Fitting a nanobody to an SCP2 domain

A protein surface that mixes oily side chains, charged groups and a stretch of β-strand asks several things of a binder at once. Covering nonpolar atoms pays, but any polar group buried along with them needs a partner to replace the water it loses. Such a surface lies on our target, an SCP2 domain-containing protein from Micromonosporaceae.

The target sequence: MSEATTAFFKDLERRGYEPLLMKTTGTVRFDLHEGAHTTHWFVRIDRGQLRVSREDLKADATIGLSPALFEELAAGRKHGIAASLRGDLTVSGDPRLFVQVERLFPGDPHSRGPRPAFEREVR

The starting nanobody: EVQLVESGGGVVQPGGSLRLSCAASGFTPKYYSMYWYRQAAGIERELIASIFSDGLTGYADSVKGRFTISRDNSENTMYLQMNSLRAEDTGLYYCVKSALRPLAPGVYRLRVHWGQGTLVTVSS

Here is the predicted structure of the unmutated complex.
Amino acid sequence: MSEATTAFFKDLERRGYEPLLMKTTGTVRFDLHEGAHTTHWFVRIDRGQLRVSREDLKADATIGLSPALFEELAAGRKHGIAASLRGDLTVSGDPRLFVQVERLFPGDPHSRGPRPAFEREVR
Amino acid sequence: EVQLVESGGGVVQPGGSLRLSCAASGFTPKYYSMYWYRQAAGIERELIASIFSDGLTGYADSVKGRFTISRDNSENTMYLQMNSLRAEDTGLYYCVKSALRPLAPGVYRLRVHWGQGTLVTVSS
Repeated sequence: MSEATTAFFKDLERRGYEPLLMKTTGTVRFDLHEGAHTTHWFVRIDRGQLRVSREDLKADATIGLSPALFEELAAGRKHGIAASLRGDLTVSGDPRLFVQVERLFPGDPHSRGPRPAFEREVR
Repeated sequence: EVQLVESGGGVVQPGGSLRLSCAASGFTPKYYSMYWYRQAAGIERELIASIFSDGLTGYADSVKGRFTISRDNSENTMYLQMNSLRAEDTGLYYCVKSALRPLAPGVYRLRVHWGQGTLVTVSS
């Protein structure tokens, strides 16, 4: 298991909250496949609050990919998602949850920008 | 198959504005996100703006406050409004679409599509 993978999930635990997931509740499991070996990372999201564990639990969405692909996504260097062009990433369960969870990966997709119109109106 | 065609690039002076467009054609998956990336000479591609299926947006610090990503009501065309352009904004701008395609009942495969790019040159 790479240092980059471990660092990504440790950073999620340390952050604890992700504003871009403030309307998101659910569980996501990452299954990192390398040959016959599979490593699991479990993420619980409660209205943006994040908790990470290594438990092999059933989740609302399960994301299957290689450790190498995960490292590319976690690093965000060239095209955080571009390595997926070869179709190596699968999602089972709730696909809406995956599209929301995609916001956790770097490439500065979570930087502050113009607020959504509905948030401005509420103020 | 999804095809992405960028347009709107050109030559502009510092402080000027450009509006880039990305027209998507082909199959339109239900679950997707769209992005603008750029690449300057000698530098790796940089993610600069994101728009998600629920309308939330994100920006790189280098363009925040100057660039705005949006899409039309049909969601077939995405835009990047670029204001207060600087020499550092010069590069090839790519439209990118990340989408889930059904693989089997309850299972999806992620597909990422890139456009050909449109050139933006900011020079005095």

All structures and outcomes here are computed predictions, untested by experiment. Residues are numbered sequentially along each chain, without an antibody numbering scheme. Each trial is made from, and compared with, the best design so far, called the reference.

The first trial, R109G/V112K, ranks far worse than the start. Both positions lie in the binder's third loop, CDR3, where R109 grazes target L89 and T90, and V112 brushes target I81, A82, S84 and L85. The variant cannot be placed reliably. Glycine may loosen the loop, or lysine may sit poorly among mostly nonpolar neighbours.

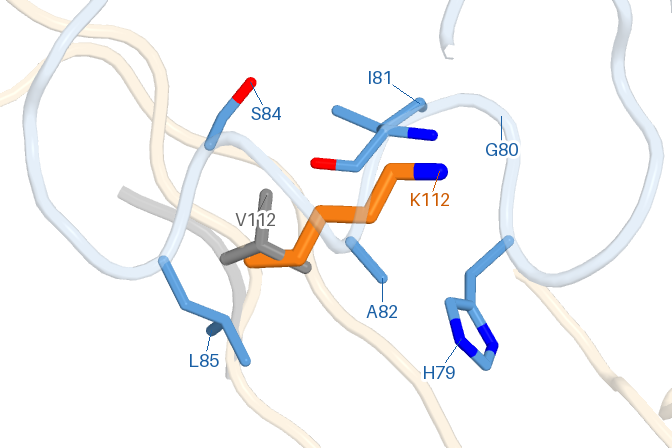
V112K overlaid on the reference pose near target I81, A82 and L85, with the old side chain gray, the new one orange and target residues blue. In every panel, a dashed line is a polar contact in that particular model; the text goes by what most predictions agree on, which may be fewer bonds.

F52Y/G106L scores far below the reference. Binder F52, in CDR2, rests against target R103, while G106 in CDR3 shares a backbone hydrogen bond with target G93. No dependable pose remains. Leucine may be unable to adopt glycine's backbone shape, though this pair cannot separate the two changes.

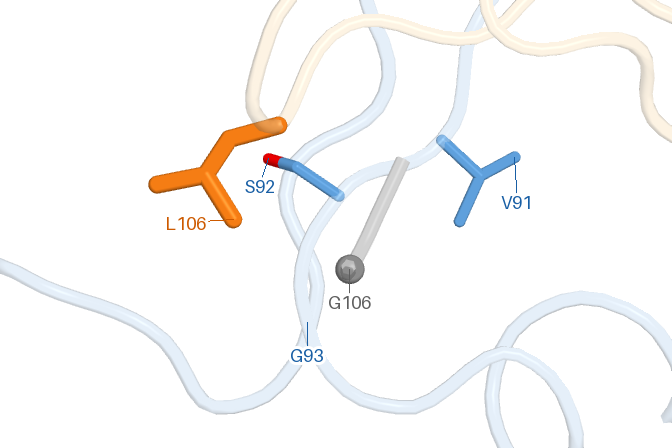
G106L overlaid on the reference pose beside target V91, S92 and G93.

With D54N/R111S, the design ranks far worse. D54 in CDR2 forms a salt bridge with target R103, whereas R111 in CDR3 has no lasting contact. The new binding mode is uncertain. Neutral asparagine cannot keep the charge pairing, a plausible cost, but the serine may contribute too.

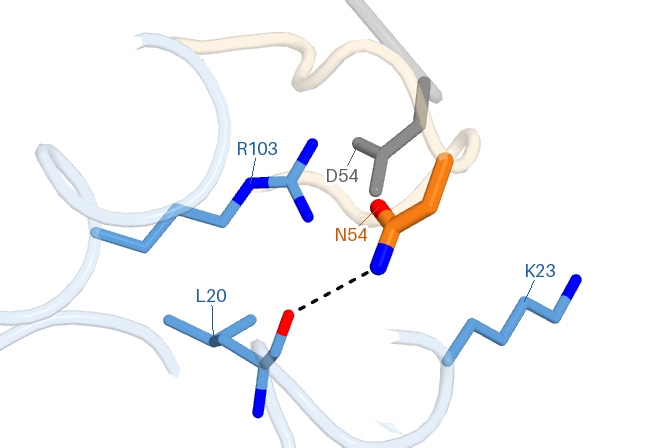
D54N with target L20, K23 and R103.

V112E scores far below the reference. Valine's light contacts around target I81 and L85 give way to a glancing one with G80. The nanobody shifts, bringing CDR2 against target L20 and K23, while binder L110 loses its backbone bond and packing with target L89. This mostly nonpolar spot seems to suit a charge poorly.

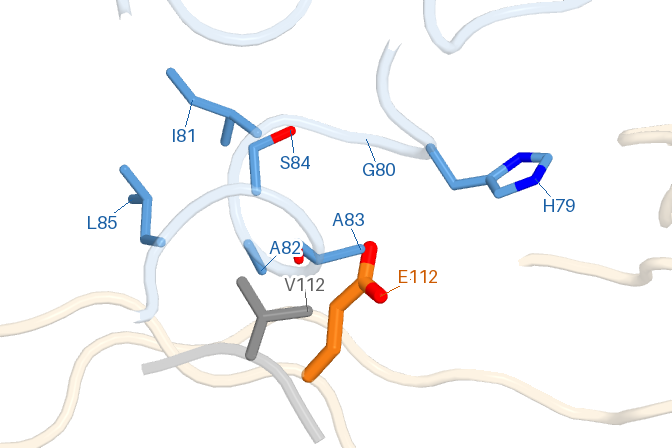
V112E beside the target stretch from H79 to L85.

Next comes L100W, which ranks far worse. This CDR3 leucine nestles against P95, F98 and V99 on a target helix. With tryptophan there is no convincing placement, suggesting that its double ring is too large for the space.

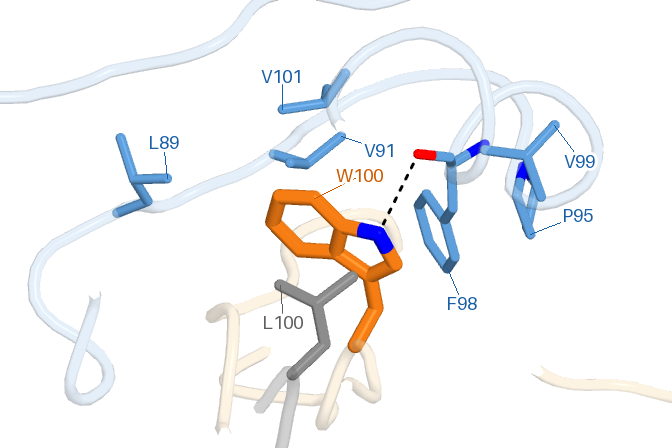
L100W among target V91, P95, F98 and V99.

The pair G106S/L110I scores far below the reference. In CDR3, L110 lies against target I81, L89 and F98 and bonds to the L89 backbone, as G106 does to target G93. The variant's pose is unresolved. Isoleucine's branching near the backbone could spoil the fit, as could losing glycine's flexibility.

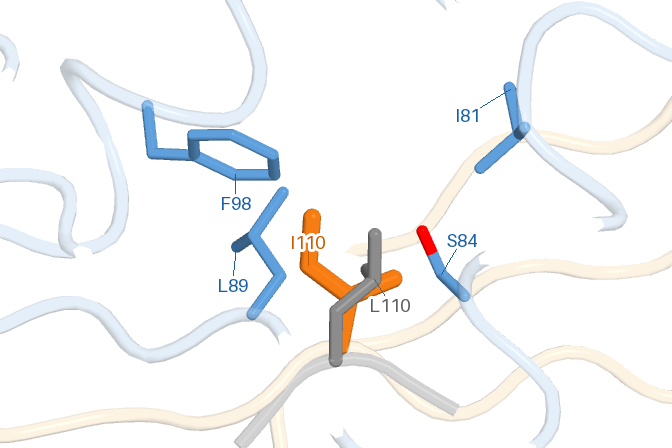
L110I overlaid on the reference pose with target I81, S84, L89 and F98.

R111L ranks worse. The arginine has no regular partner on the target, and leucine only skims target S84. Yet the pose moves: binder Y37 and L56 gain contacts with target H79 and L20, respectively, and binder L110 loses its backbone bond to target L89. Arginine may help indirectly by supporting the loop's shape.

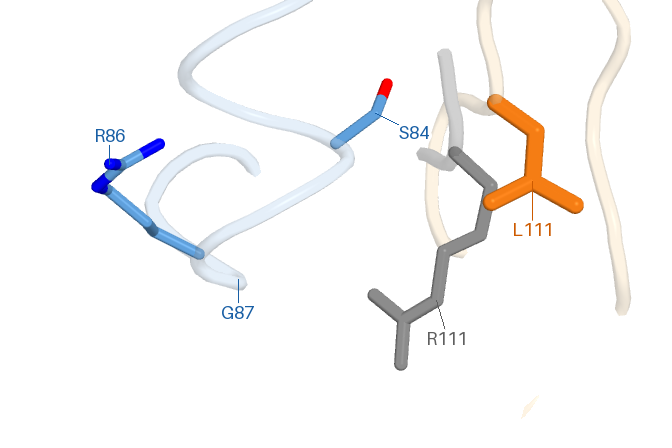
R111L near target S84, R86 and G87.

Combining L103N/R111H gives a far worse ranking. Of these CDR3 residues, L103 just reaches target T90 and R111 makes no persistent contact. The variant has no trustworthy pose, which such sparse contacts do not explain.

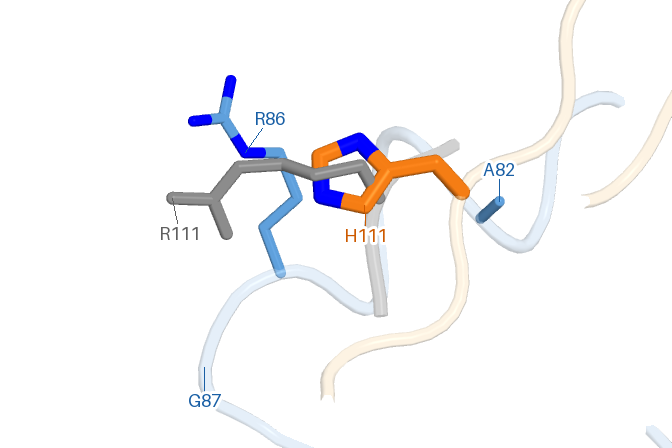
R111H near target A82, R86 and G87.

G106K/Y108N scores far below the reference. Binder G106 and Y108 pair their backbones with target G93 and V91, and the tyrosine ring covers target P95. The altered loop finds no clear seat, perhaps through losing the ring, the glycine or both.

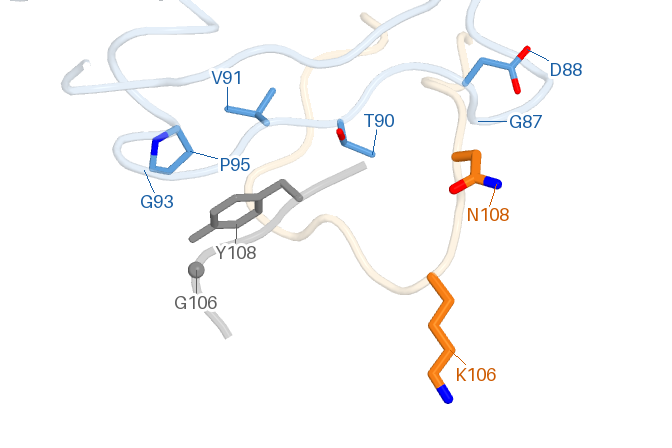
G106K/Y108N overlaid on the reference pose near target T90, V91, G93 and P95.

Y31F ranks better and becomes the reference. This CDR1 change removes only a hydroxyl, and the ring still lies against target P95 and R96. As the pose adjusts, binder Y35 meets target A82, and framework Y37 touches target A83 and hydrogen-bonds to the H79 backbone. The less polar ring may allow a better overall seating.

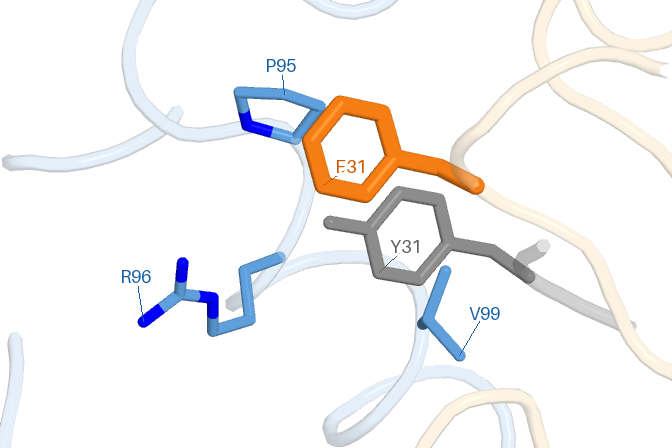
Y31F with target P95, R96 and V99.

T57I leaves the ranking about level and is not kept. Threonine at this CDR2 position has no consistent contact, and isoleucine only brushes target R120. The pose shifts and framework E44 stops resting on target H79, with little net effect.

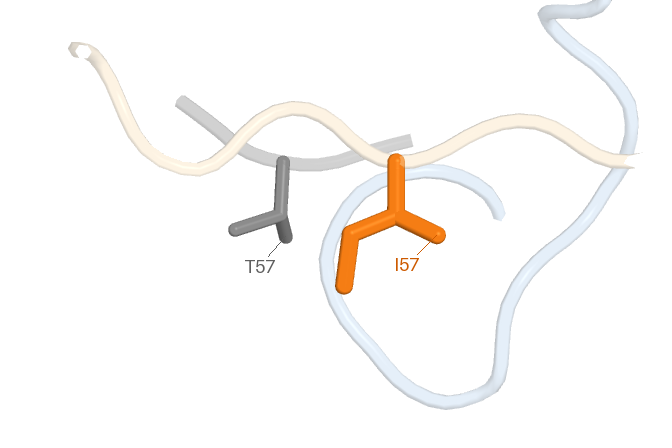
T57I, with no target residue near enough to draw.

Y108V/L110Y scores below the reference. Both backbone bonds survive, but V108 now leans on target V91 in place of P95. Y110 keeps target L85, L89 and F98, loses I81 and hydrogen-bonds to E102. The shifted binder gains contacts at target K78 and L20, while its F31 leaves target P95 and its S98 releases target E102. Uncovering that proline may outweigh the gains.

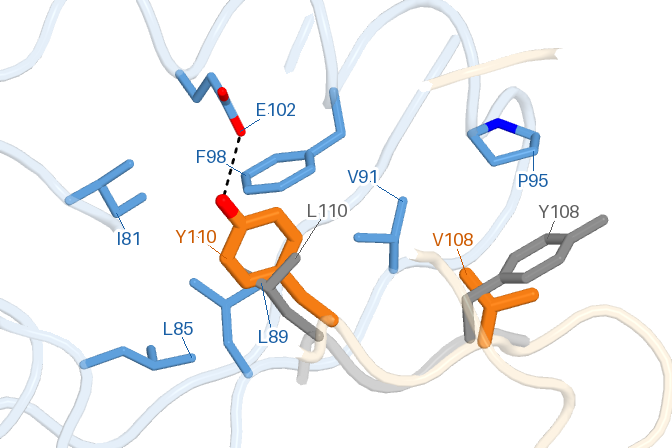
Y108V/L110Y with target L85, L89, V91, P95, F98 and E102.

P29S/L56F scores above the reference, and both changes carry forward. Position 29 in CDR1 has no stable contact either way. In CDR2, phenylalanine presses against target L20 and R103, which leucine hardly reaches, and binder F52 gains target V99 as the pose moves. The larger ring is a plausible cause, though serine could act through loop shape.

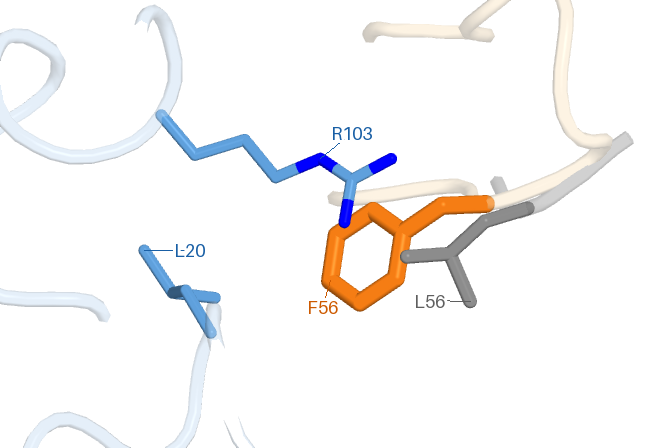
L56F with target L20 and R103.

F56W ranks about the same, so phenylalanine stays. Tryptophan lies against the same target residues, L20 and R103, and its extra surface apparently adds little.

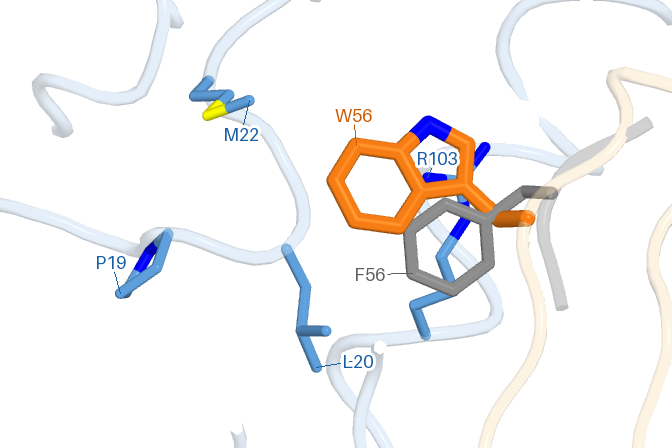
F56W with target P19, L20, M22 and R103.

F52Y/T57I ranks better and becomes the reference. Binder Y52 keeps target V99 and R103 and adds E102. In the shifted pose, binder I57 rests on target A117 and pairs with its backbone. Neither change is isolated here, but T57I alone made no real difference earlier, so its surroundings may matter. Tyrosine's acceptance also points to G106L as the likelier problem in F52Y/G106L.

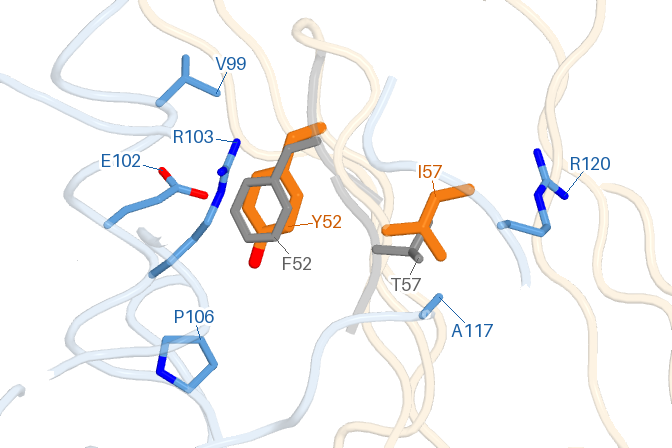
F52Y/T57I with target V99, E102, R103 and A117.

F56L scores below the reference. Phenylalanine covers target L20, R103 and P116, while leucine merely grazes the first two. Binder Y52 also loses target V99, and binder R109 its salt bridge to target D88. This single change supports the idea that position 56 benefits from a ring's reach.

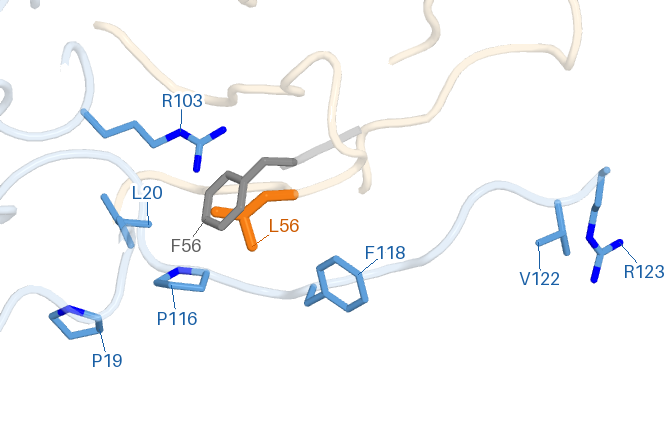
F56L with target L20, R103 and P116.

With F31D, the design ranks far worse. The ring's contacts with target P95 and R96 vanish, and aspartate finds no steady partner despite the nearby arginine. The framework gains contacts, but binder S33 loses its hydrogen bond to target E102 and binder Y52 leaves target R103. This spot appears to reward nonpolar cover more than opposite charge.

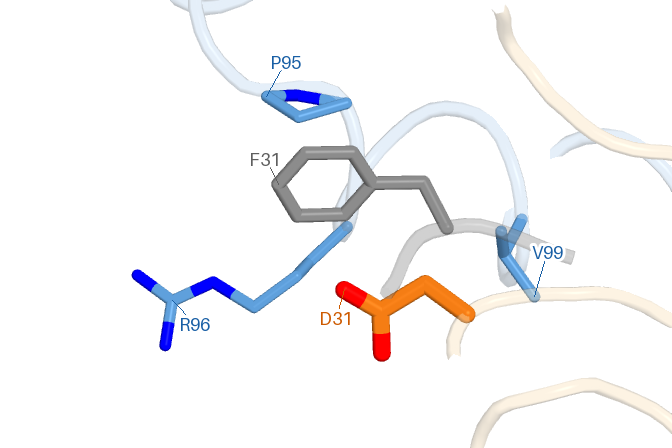
F31D with target P95, R96 and V99.

The best design in the series carries P29S/Y31F/F52Y/L56F/T57I. It ranks far better than the start, and its interface is predicted with confidence.

Its sequence: EVQLVESGGGVVQPGGSLRLSCAASGFTSKFYSMYWYRQAAGIERELIASIYSDGFIGYADSVKGRFTISRDNSENTMYLQMNSLRAEDTGLYYCVKSALRPLAPGVYRLRVHWGQGTLVTVSS

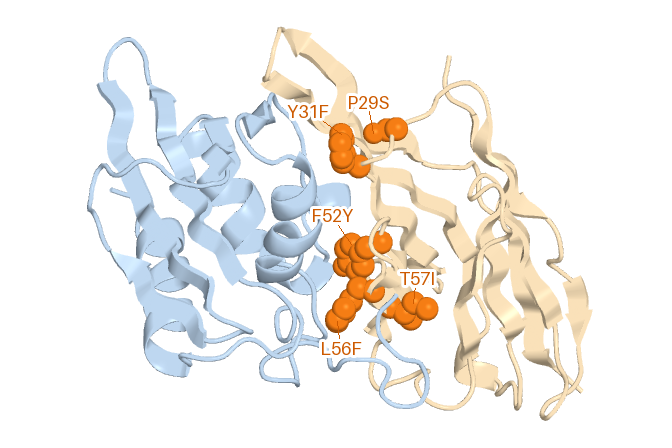
The final complex, with the target pale blue, the binder pale orange and side chains that differ from the start as orange spheres.

The predictions favor a binder whose CDR3 pairs its backbone with the target strand, through Y108 to target V91 and L110 to target L89. Leucines at binder positions 100 and 110 suit the patch around target F98, and valine at 112 suits target A82 and L85. Aromatic rings do well nearby: phenylalanine at 31 over target P95 and R96, tyrosine at 52 against target V99 and R103, and phenylalanine or tryptophan at 56 by target L20. Binder I57 extends the interface to target A117. The target's charges get partners too, with binder D54 facing R103 and binder S33 and Y35 bonding to E102.

The predictions disfavor acidic residues at binder positions 31 and 112, tryptophan at 100 and leucine at 56. Every variant replacing binder G106, Y108 or L110 ranks worse, though always alongside another change. Binder R111 is also best left alone, even without a steady contact of its own.